# Designing a binder for the arginine-rich face of a CBS domain protein

The target is a CBS domain-containing protein from bacteria. CBS domains usually occur in pairs, and many of them bind adenosine-containing nucleotides. The surface covered here is mostly one helix and the loops beside it. Nonpolar side chains run along that helix, but arginines stand among them, and a histidine and an aspartate wait in the loops at one edge. A binder therefore has to offer greasy contacts and well-placed charge on the same face.

The binder is a minibinder of 84 residues. Each round makes one mutation in the best design so far, the running best, and a mutation is kept only if the new design is predicted to be better. Every structure and every outcome described here is computed, and none has been measured in a laboratory.

Target sequence: MMMTVESIMECHVTTILDTSCLRDVWKLFSQKKFNSAPVIDKNKHLIGILTKEDMLQLLYPDYRAYVSDIGIENNALEEDKEFMSMMKKRVSEVMNKNVIHTHKQTSIMRALGRMIAHRVNQLPVVDDENHVLGIITKGKIFAGLYQYHRSLFKKKLK

Starting binder sequence: NFAAALSFVADNAAGLDPETFFNILLAFTLAYEQGNLAIVDEMLSYARNGEEIAPDKLRAMLVEIDAAGERRYRRDRRTGRPRR

On the target, the central helix contributes Met109, Arg110, Leu112, Gly113, Arg114, Ile116, Ala117 and His118. His103, Arg119 and Asp128 lie in loops. The starting binder meets them with two helices. From its second helix, Leu26 and Leu30 cover Met109, while Asn23 reaches Ile116. From its fourth, Leu62 and Val63 sit against Ile116 and Ala117, Asp66 and Glu70 pair with the target's arginines, and Tyr73 meets His103.

## Round 1: leucine in place of Tyr73

Tyr73 lies toward the end of the binder's fourth helix. Can leucine, nonpolar but not aromatic, do its job?

Result: the mutation is predicted to be very harmful, and the running best stays as it is. Tyr73 packs against the target's His103 and hydrogen-bonds to it. Leu73 loses both contacts and only grazes Arg110. The missing ring probably matters, though this round alone cannot separate the ring from the hydroxyl.

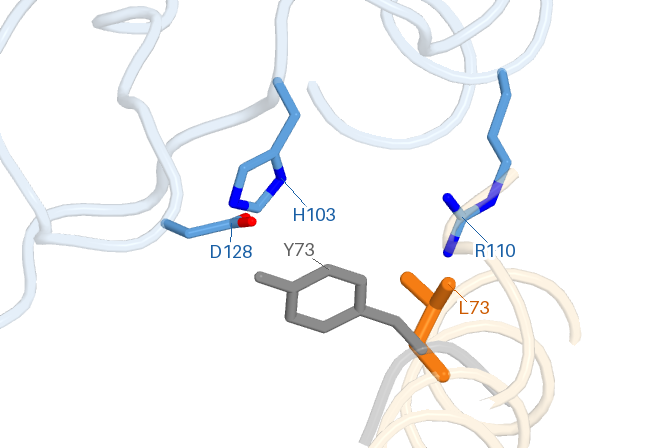
Leucine in place of Tyr73, with the old side chain in gray, the new one in orange and the target's His103, Arg110 and Asp128 in blue. Here and below, any dashes link polar atoms that lie close in one sampled model; the text follows the consensus of the predictions, so the two can differ.

## Round 2: glutamine in place of Glu70

Glu70 is one of the binder's acidic residues on helix 4. What if it keeps its length but gives up its charge?

Result: this is expected to reduce affinity, so Glu70 stays. Glu70 forms salt bridges with the target's Arg110 and Arg114 and also packs against Arg114. Gln70 keeps only the packing, while the binder's Arg59 gains contact with Ala117. A neutral side chain cannot form a salt bridge, which may account for the loss.

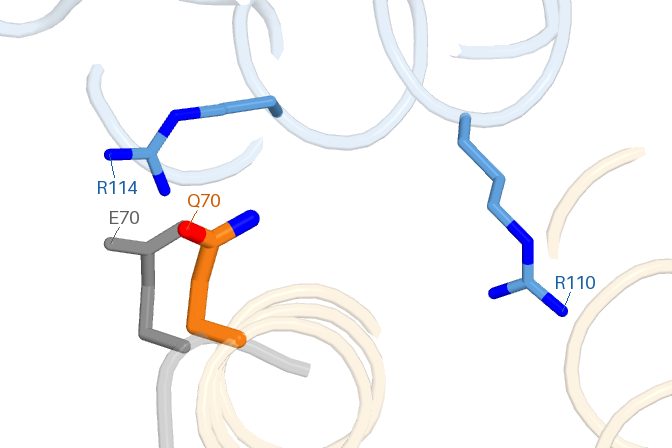
Glutamine in place of Glu70, beside the target's Arg110 and Arg114.

## Round 3: aspartate in place of Leu62

Leu62 sits in the middle of helix 4, facing the target. Would an acidic residue be tolerated there?

Result: no, the mutation is predicted to be severely harmful, and Leu62 remains. Leu62 rests against the target's Ile116. With Asp62, the modelling gives no binding arrangement it can trust, so there are no new contacts to read. A likely reason is that a charged side chain is a poor match for a nonpolar neighbor.

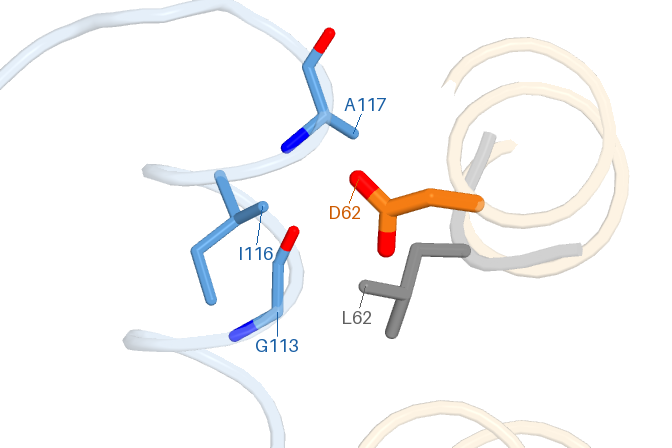
Aspartate in place of Leu62, laid onto the earlier design's pose near the target's Gly113, Ile116 and Ala117.

## Round 4: tryptophan in place of Asp66

Asp66 is one helical turn further along from Leu62. Can a large aromatic side chain replace this small acid?

Result: affinity is expected to fall sharply, and Asp66 is retained. It forms a salt bridge with the target's Arg114 and a hydrogen bond to His118. The model with Trp66 is again too uncertain to supply contacts. Tryptophan is bulky and carries no negative charge for Arg114, and either property could be to blame.

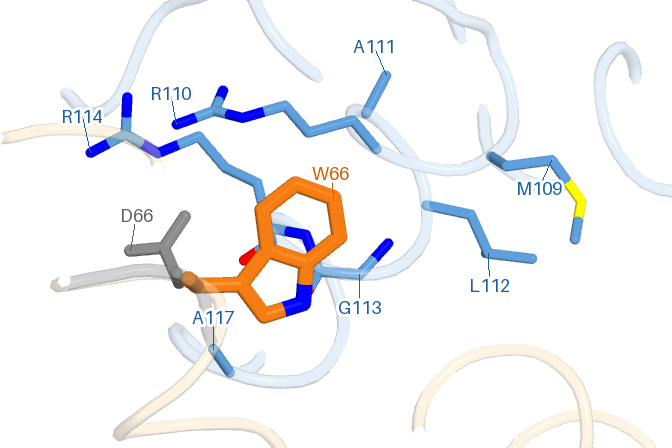
Tryptophan in place of Asp66, laid onto the earlier design's pose, with target residues from Met109 to Ala117 around it.

## Round 5: phenylalanine in place of Leu62

Position 62 comes up again, this time with a larger nonpolar side chain. Does the added size help or get in the way?

Result: the mutation is predicted to be helpful, and Phe62 joins the running best. Where Leu62 touches only Ile116 on the target, Phe62 packs against Gly113, Ile116 and Ala117. The broader nonpolar contact is a plausible source of the gain.

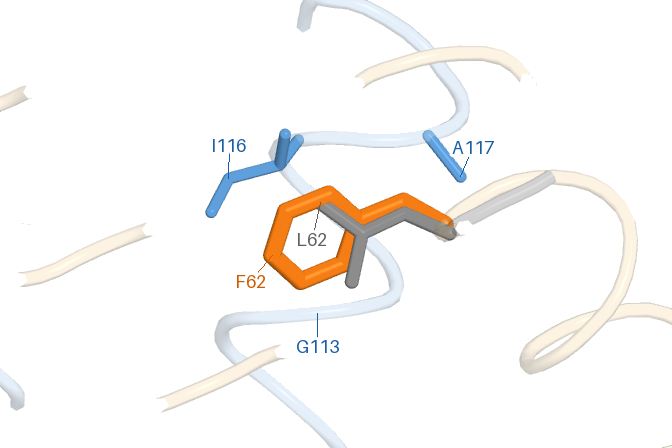
Phenylalanine in place of Leu62, against the target's Gly113, Ile116 and Ala117.

## Round 6: proline in place of Asp17

Asp17 belongs to a loop ahead of the second helix. Does swapping it for rigid proline matter to binding?

Result: the change is predicted to be harmless, with no real difference from the running best, which keeps Asp17. Neither residue has a lasting contact with the target. The binder's Phe22 does pick up packing against Phe153, but that brings no predicted benefit.

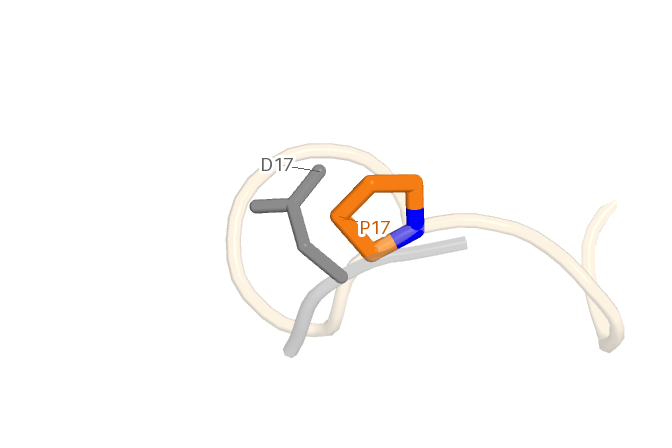
Proline in place of Asp17, with no target residue close enough to be drawn.

## Round 7: phenylalanine in place of Tyr73

Phenylalanine keeps tyrosine's ring and drops its hydroxyl. Is the ring enough?

Result: it appears to be, since the mutation is predicted to be harmless. As it brings no improvement, Tyr73 is kept. In the running best, Tyr73 packs on the target's His103 and hydrogen-bonds to Asp128. Phe73 loses the hydrogen bond but keeps the packing. Set beside the leucine of round 1, this suggests that the aromatic ring matters more than the hydroxyl.

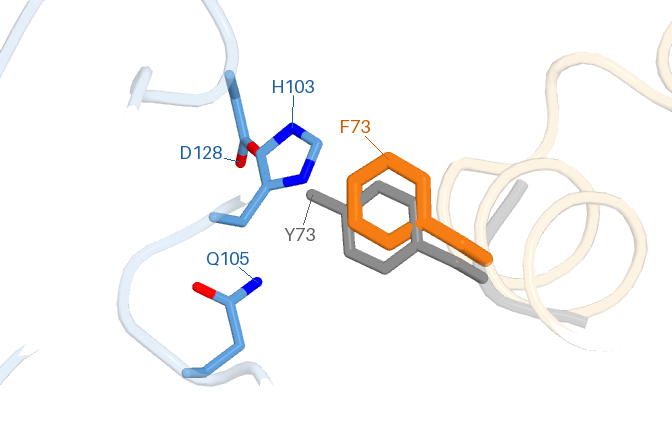
Phenylalanine in place of Tyr73, near the target's His103, Gln105 and Asp128.

## Round 8: glycine in place of Asn1

Asn1 is the first residue of the binder. Does its side chain count for anything?

Result: affinity is expected to stay about where it was, and Asn1 is left in place. Neither asparagine nor glycine makes a steady contact with the target here, which fits the flat outcome.

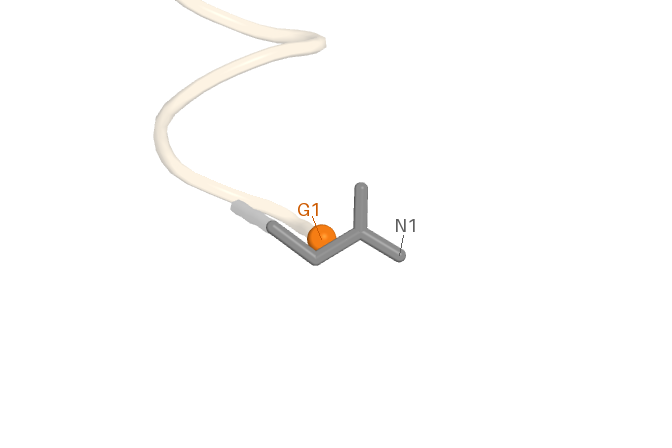
Glycine in place of Asn1, with no target residue close enough to be drawn.

## Round 9: glutamate in place of Arg74

Arg74 sits on helix 4, in a stretch crowded with arginines. What does reversing its charge do?

Result: the mutation is expected to enhance affinity, and Glu74 is carried forward alongside Phe62. Residue 74 itself has no steady contact with the target before or after. The changes lie nearby: the binder's Arg83 gains a salt bridge with Asp128, the backbone of Arg84 gains a hydrogen bond to Arg110, and Tyr73 loses its hydrogen bond to Asp128. Easing the crowding of positive charge may help, but the contacts do not prove it.

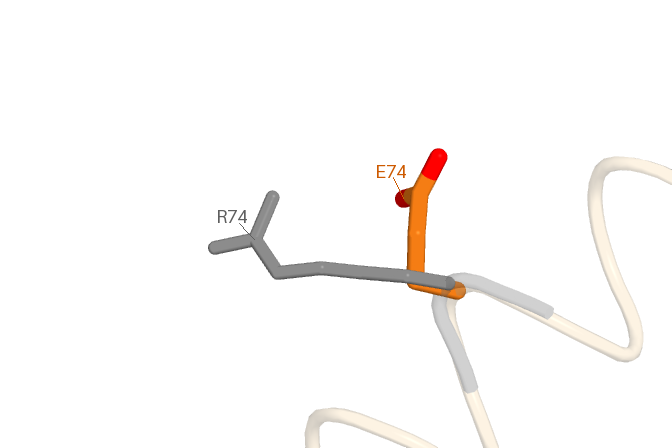
Glutamate in place of Arg74, with no target residue close enough to be drawn.

## Round 10: alanine in place of Tyr73

Alanine strips residue 73 almost to the backbone. Can the running best now manage without a large side chain there?

Result: it cannot, according to the model, which predicts a very harmful change. Tyr73 stays. Its packing on the target's His103 disappears, and Ala73 makes only slight contact with Arg110. The Arg83 salt bridge and the Arg84 backbone hydrogen bond are lost as well. Alanine is too small to replace the ring, which probably starts the damage.

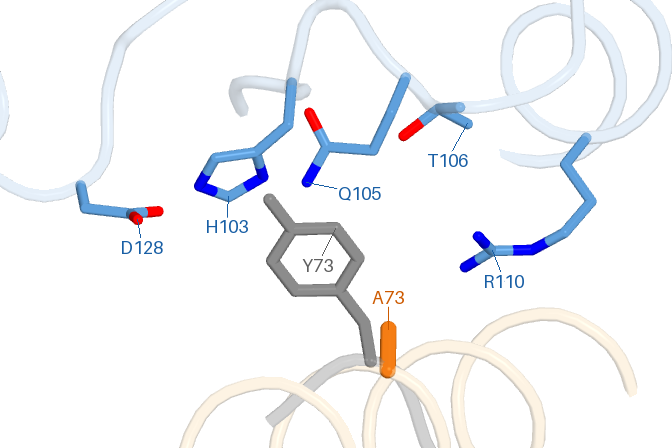
Alanine in place of Tyr73, with the target's His103, Arg110 and Asp128 among the residues shown.

## Round 11: tyrosine in place of Phe22

Phe22 lies on the second helix. What does adding a hydroxyl to its ring do?

Result: very little, as the mutation is predicted to be harmless, and Phe22 is retained. Phe22 packs on the target's Leu112 and Phe142, whereas Tyr22 has no steady contact. That loss would seem to matter, yet the prediction hardly moves, so Phe22's contacts may contribute little.

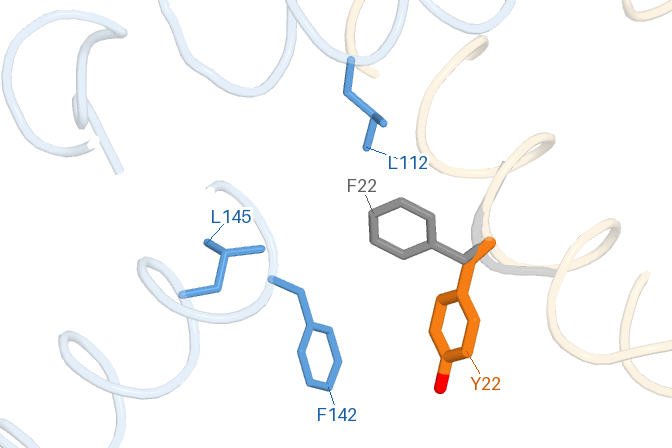
Tyrosine in place of Phe22, near the target's Leu112, Phe142 and Leu145.

## Round 12: alanine in place of Arg59

Arg59 is near the start of the contacting stretch of helix 4. How much does its long, charged side chain contribute?

Result: not much, it seems; affinity is expected to be essentially unchanged, and Arg59 remains. Its side chain hydrogen-bonds to the backbone of the target's Ala117 and packs on Arg119, and Ala59 has neither contact. Arg59 also places positive charge close to that of Arg119, so repulsion may cancel what the contacts provide.

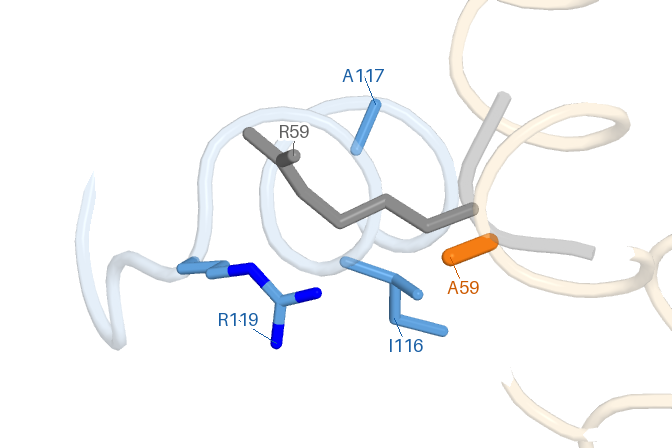
Alanine in place of Arg59, near the target's Ile116, Ala117 and Arg119.

## Round 13: asparagine in place of Glu70

Like glutamine, asparagine is polar and neutral, but it is shorter. How does it fare at position 70?

Result: the mutation is predicted to be harmless, and Glu70 is kept. Asn70 gives up the salt bridges with the target's Arg110 and Arg114 but forms a hydrogen bond to Arg114. That polar contact may make up for the lost charge. Glutamine, which was tried in an earlier background, shows no such bond.

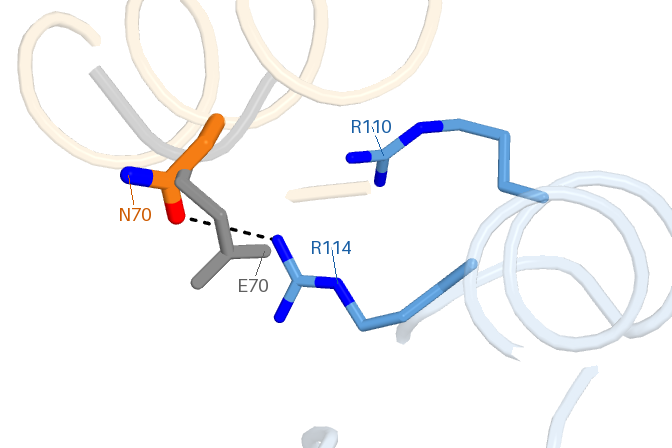
Asparagine in place of Glu70, beside the target's Arg110 and Arg114.

## Round 14: glutamine in place of Leu30

Leu30 is on helix 2, facing the target. Can a polar side chain stand in for it?

Result: the swap is expected to reduce affinity, and Leu30 stays. It packs on the target's Met109 and Arg110, while Gln30 instead hydrogen-bonds to the backbone of Met109. Elsewhere, Phe22 gains packing on Met109 and the binder's Asp56 gains a salt bridge with Arg119. These gains do not rescue the prediction, perhaps because a nonpolar side chain suits Met109 better.

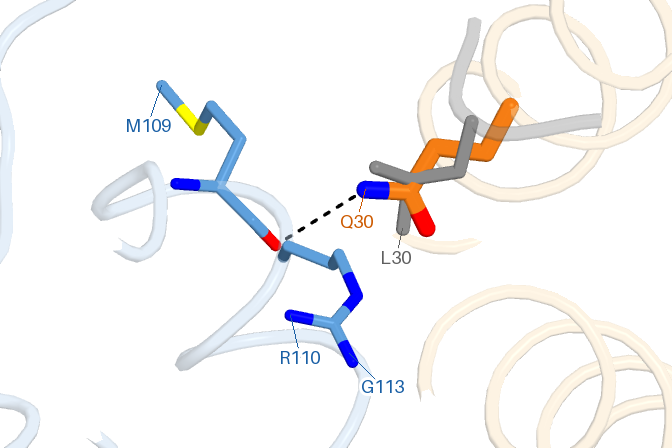
Glutamine in place of Leu30, near the target's Met109, Arg110 and Gly113.

## Round 15: glycine in place of Arg59

Glycine removes the side chain at position 59 altogether. Does that go too far?

Result: apparently not, because the mutation is predicted to be harmless. Arg59 is left as it was. Gly59 loses the same contacts with the target's Ala117 and Arg119 that alanine lost, with the same flat outcome. Both rounds suggest that this arginine adds little overall.

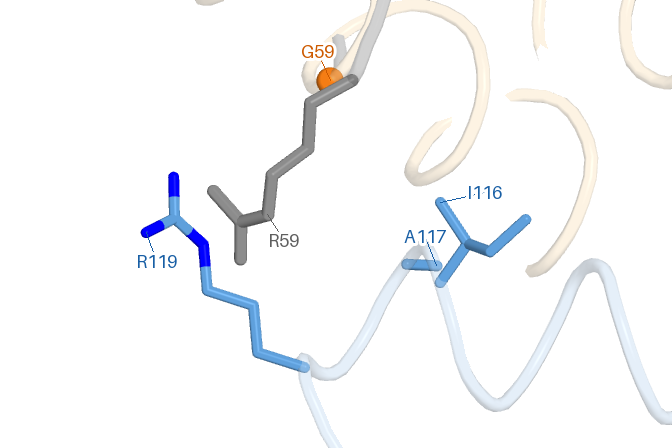
Glycine in place of Arg59, near the target's Ile116, Ala117 and Arg119.

## Round 16: tyrosine in place of Arg84

Arg84 is the binder's final residue, in a loose tail. Does an aromatic residue find something to hold there?

Result: no clear change is predicted, and Arg84 remains. Its backbone hydrogen bond to the target's Arg110 is lost, and Tyr84 makes only faint contact with Gln105, Thr106 and Arg110. The tail seems to tolerate the exchange.

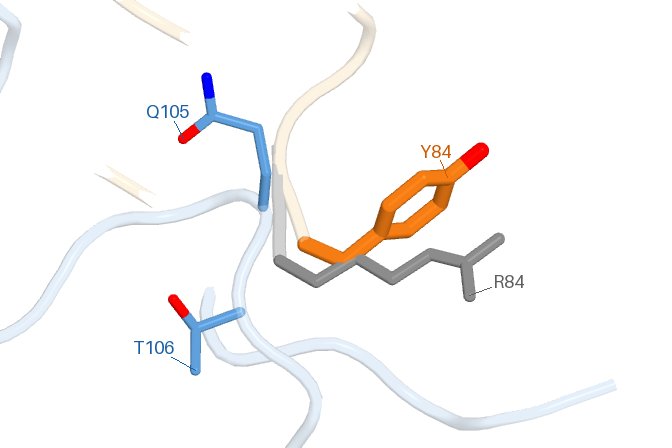
Tyrosine in place of Arg84, near the target's Gln105 and Thr106.

## Round 17: leucine in place of Glu70

Leucine is close to glutamate in size but has no charge or polarity. What happens when it faces the arginines?

Result: a large drop in affinity is expected, and Glu70 holds its place. Leu70 loses both salt bridges and has only marginal contact with the target's Arg114. Backbone hydrogen bonds from Gly69 and Arg84 to Arg110 also go, though Phe22 gains packing on Leu145. A nonpolar side chain offers the arginines nothing to pair with, which probably explains much of the loss.

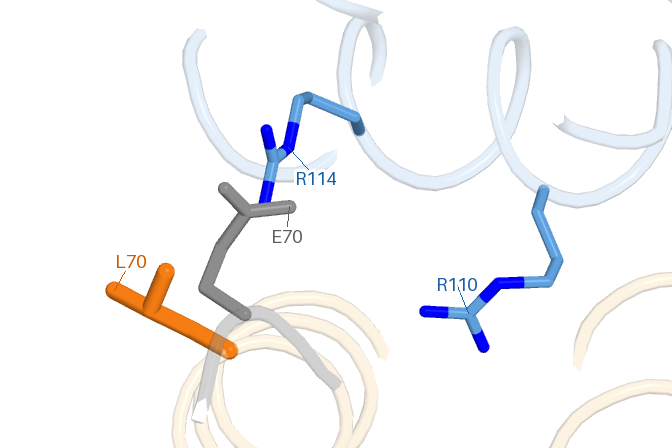
Leucine in place of Glu70, beside the target's Arg110 and Arg114.

## Round 18: tryptophan in place of Phe62

Tryptophan is larger again than phenylalanine. Does position 62 have room for it?

Result: the mutation is predicted to be harmful, and Phe62 is kept. Trp62 still packs on the target's Gly113, Ile116 and Ala117, but the neighboring Val63 loses its contact with Ala117. The extra bulk may disturb the fit around it.

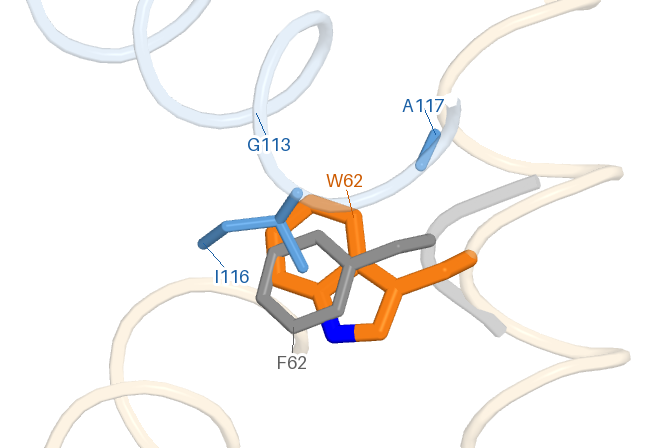
Tryptophan in place of Phe62, against the target's Gly113, Ile116 and Ala117.

## The best design

The overall best is the design from round 9, which differs from the start by phenylalanine in place of Leu62 and glutamate in place of Arg74. It is predicted to be far better than the starting design, and its modelled interface is confident.

Final binder sequence: NFAAALSFVADNAAGLDPETFFNILLAFTLAYEQGNLAIVDEMLSYARNGEEIAPDKLRAMFVEIDAAGERRYERDRRTGRPRR

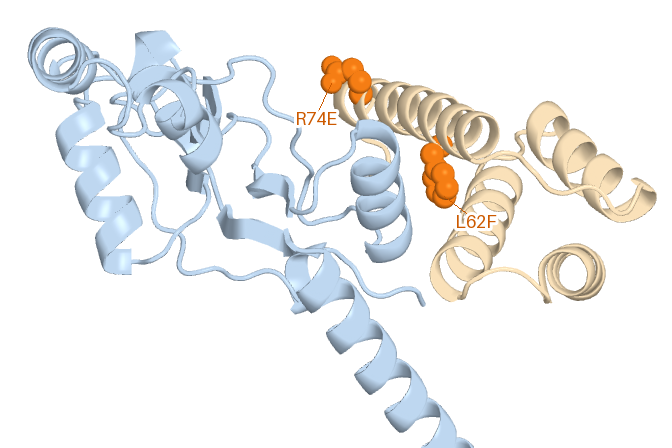
The whole final complex, with the target in pale blue, the binder in pale orange and the side chains that differ from the start as orange spheres.

## What this target wants from a binder

The predictions favor a nonpolar center with acidic residues beside it. Against the target's Gly113, Ile116 and Ala117, position 62 does best with phenylalanine. Leucine is weaker, tryptophan seems too large, and aspartate is very poor. Position 30, over Met109, favors leucine over glutamine.

Around the target's arginines, polarity counts. Position 70 should be able to pair with Arg110 and Arg114: glutamate serves well and asparagine looks equivalent, but glutamine is worse and leucine much worse. Charge helps explain this pattern without being strictly required. Position 66 favors aspartate, which meets Arg114 and His118, although tryptophan is the only alternative tried.

At the edge, position 73 needs an aromatic ring against His103. Tyrosine and phenylalanine look interchangeable, while leucine and alanine are both very poor.

Other positions are more forgiving. Changes at 22, 59 and 84 cost little in the predictions despite lost contacts, so a contact in a model is no proof of its importance. Glutamate at position 74 is favored without touching the target, which makes charge near the interface worth testing, even if the reason remains uncertain. Asn23, Leu26 and Val63 also line the interface, but no mutation tests them directly.

What to avoid, then, is charge in the nonpolar center, a greasy side chain facing the arginines, and the loss of the ring beside His103.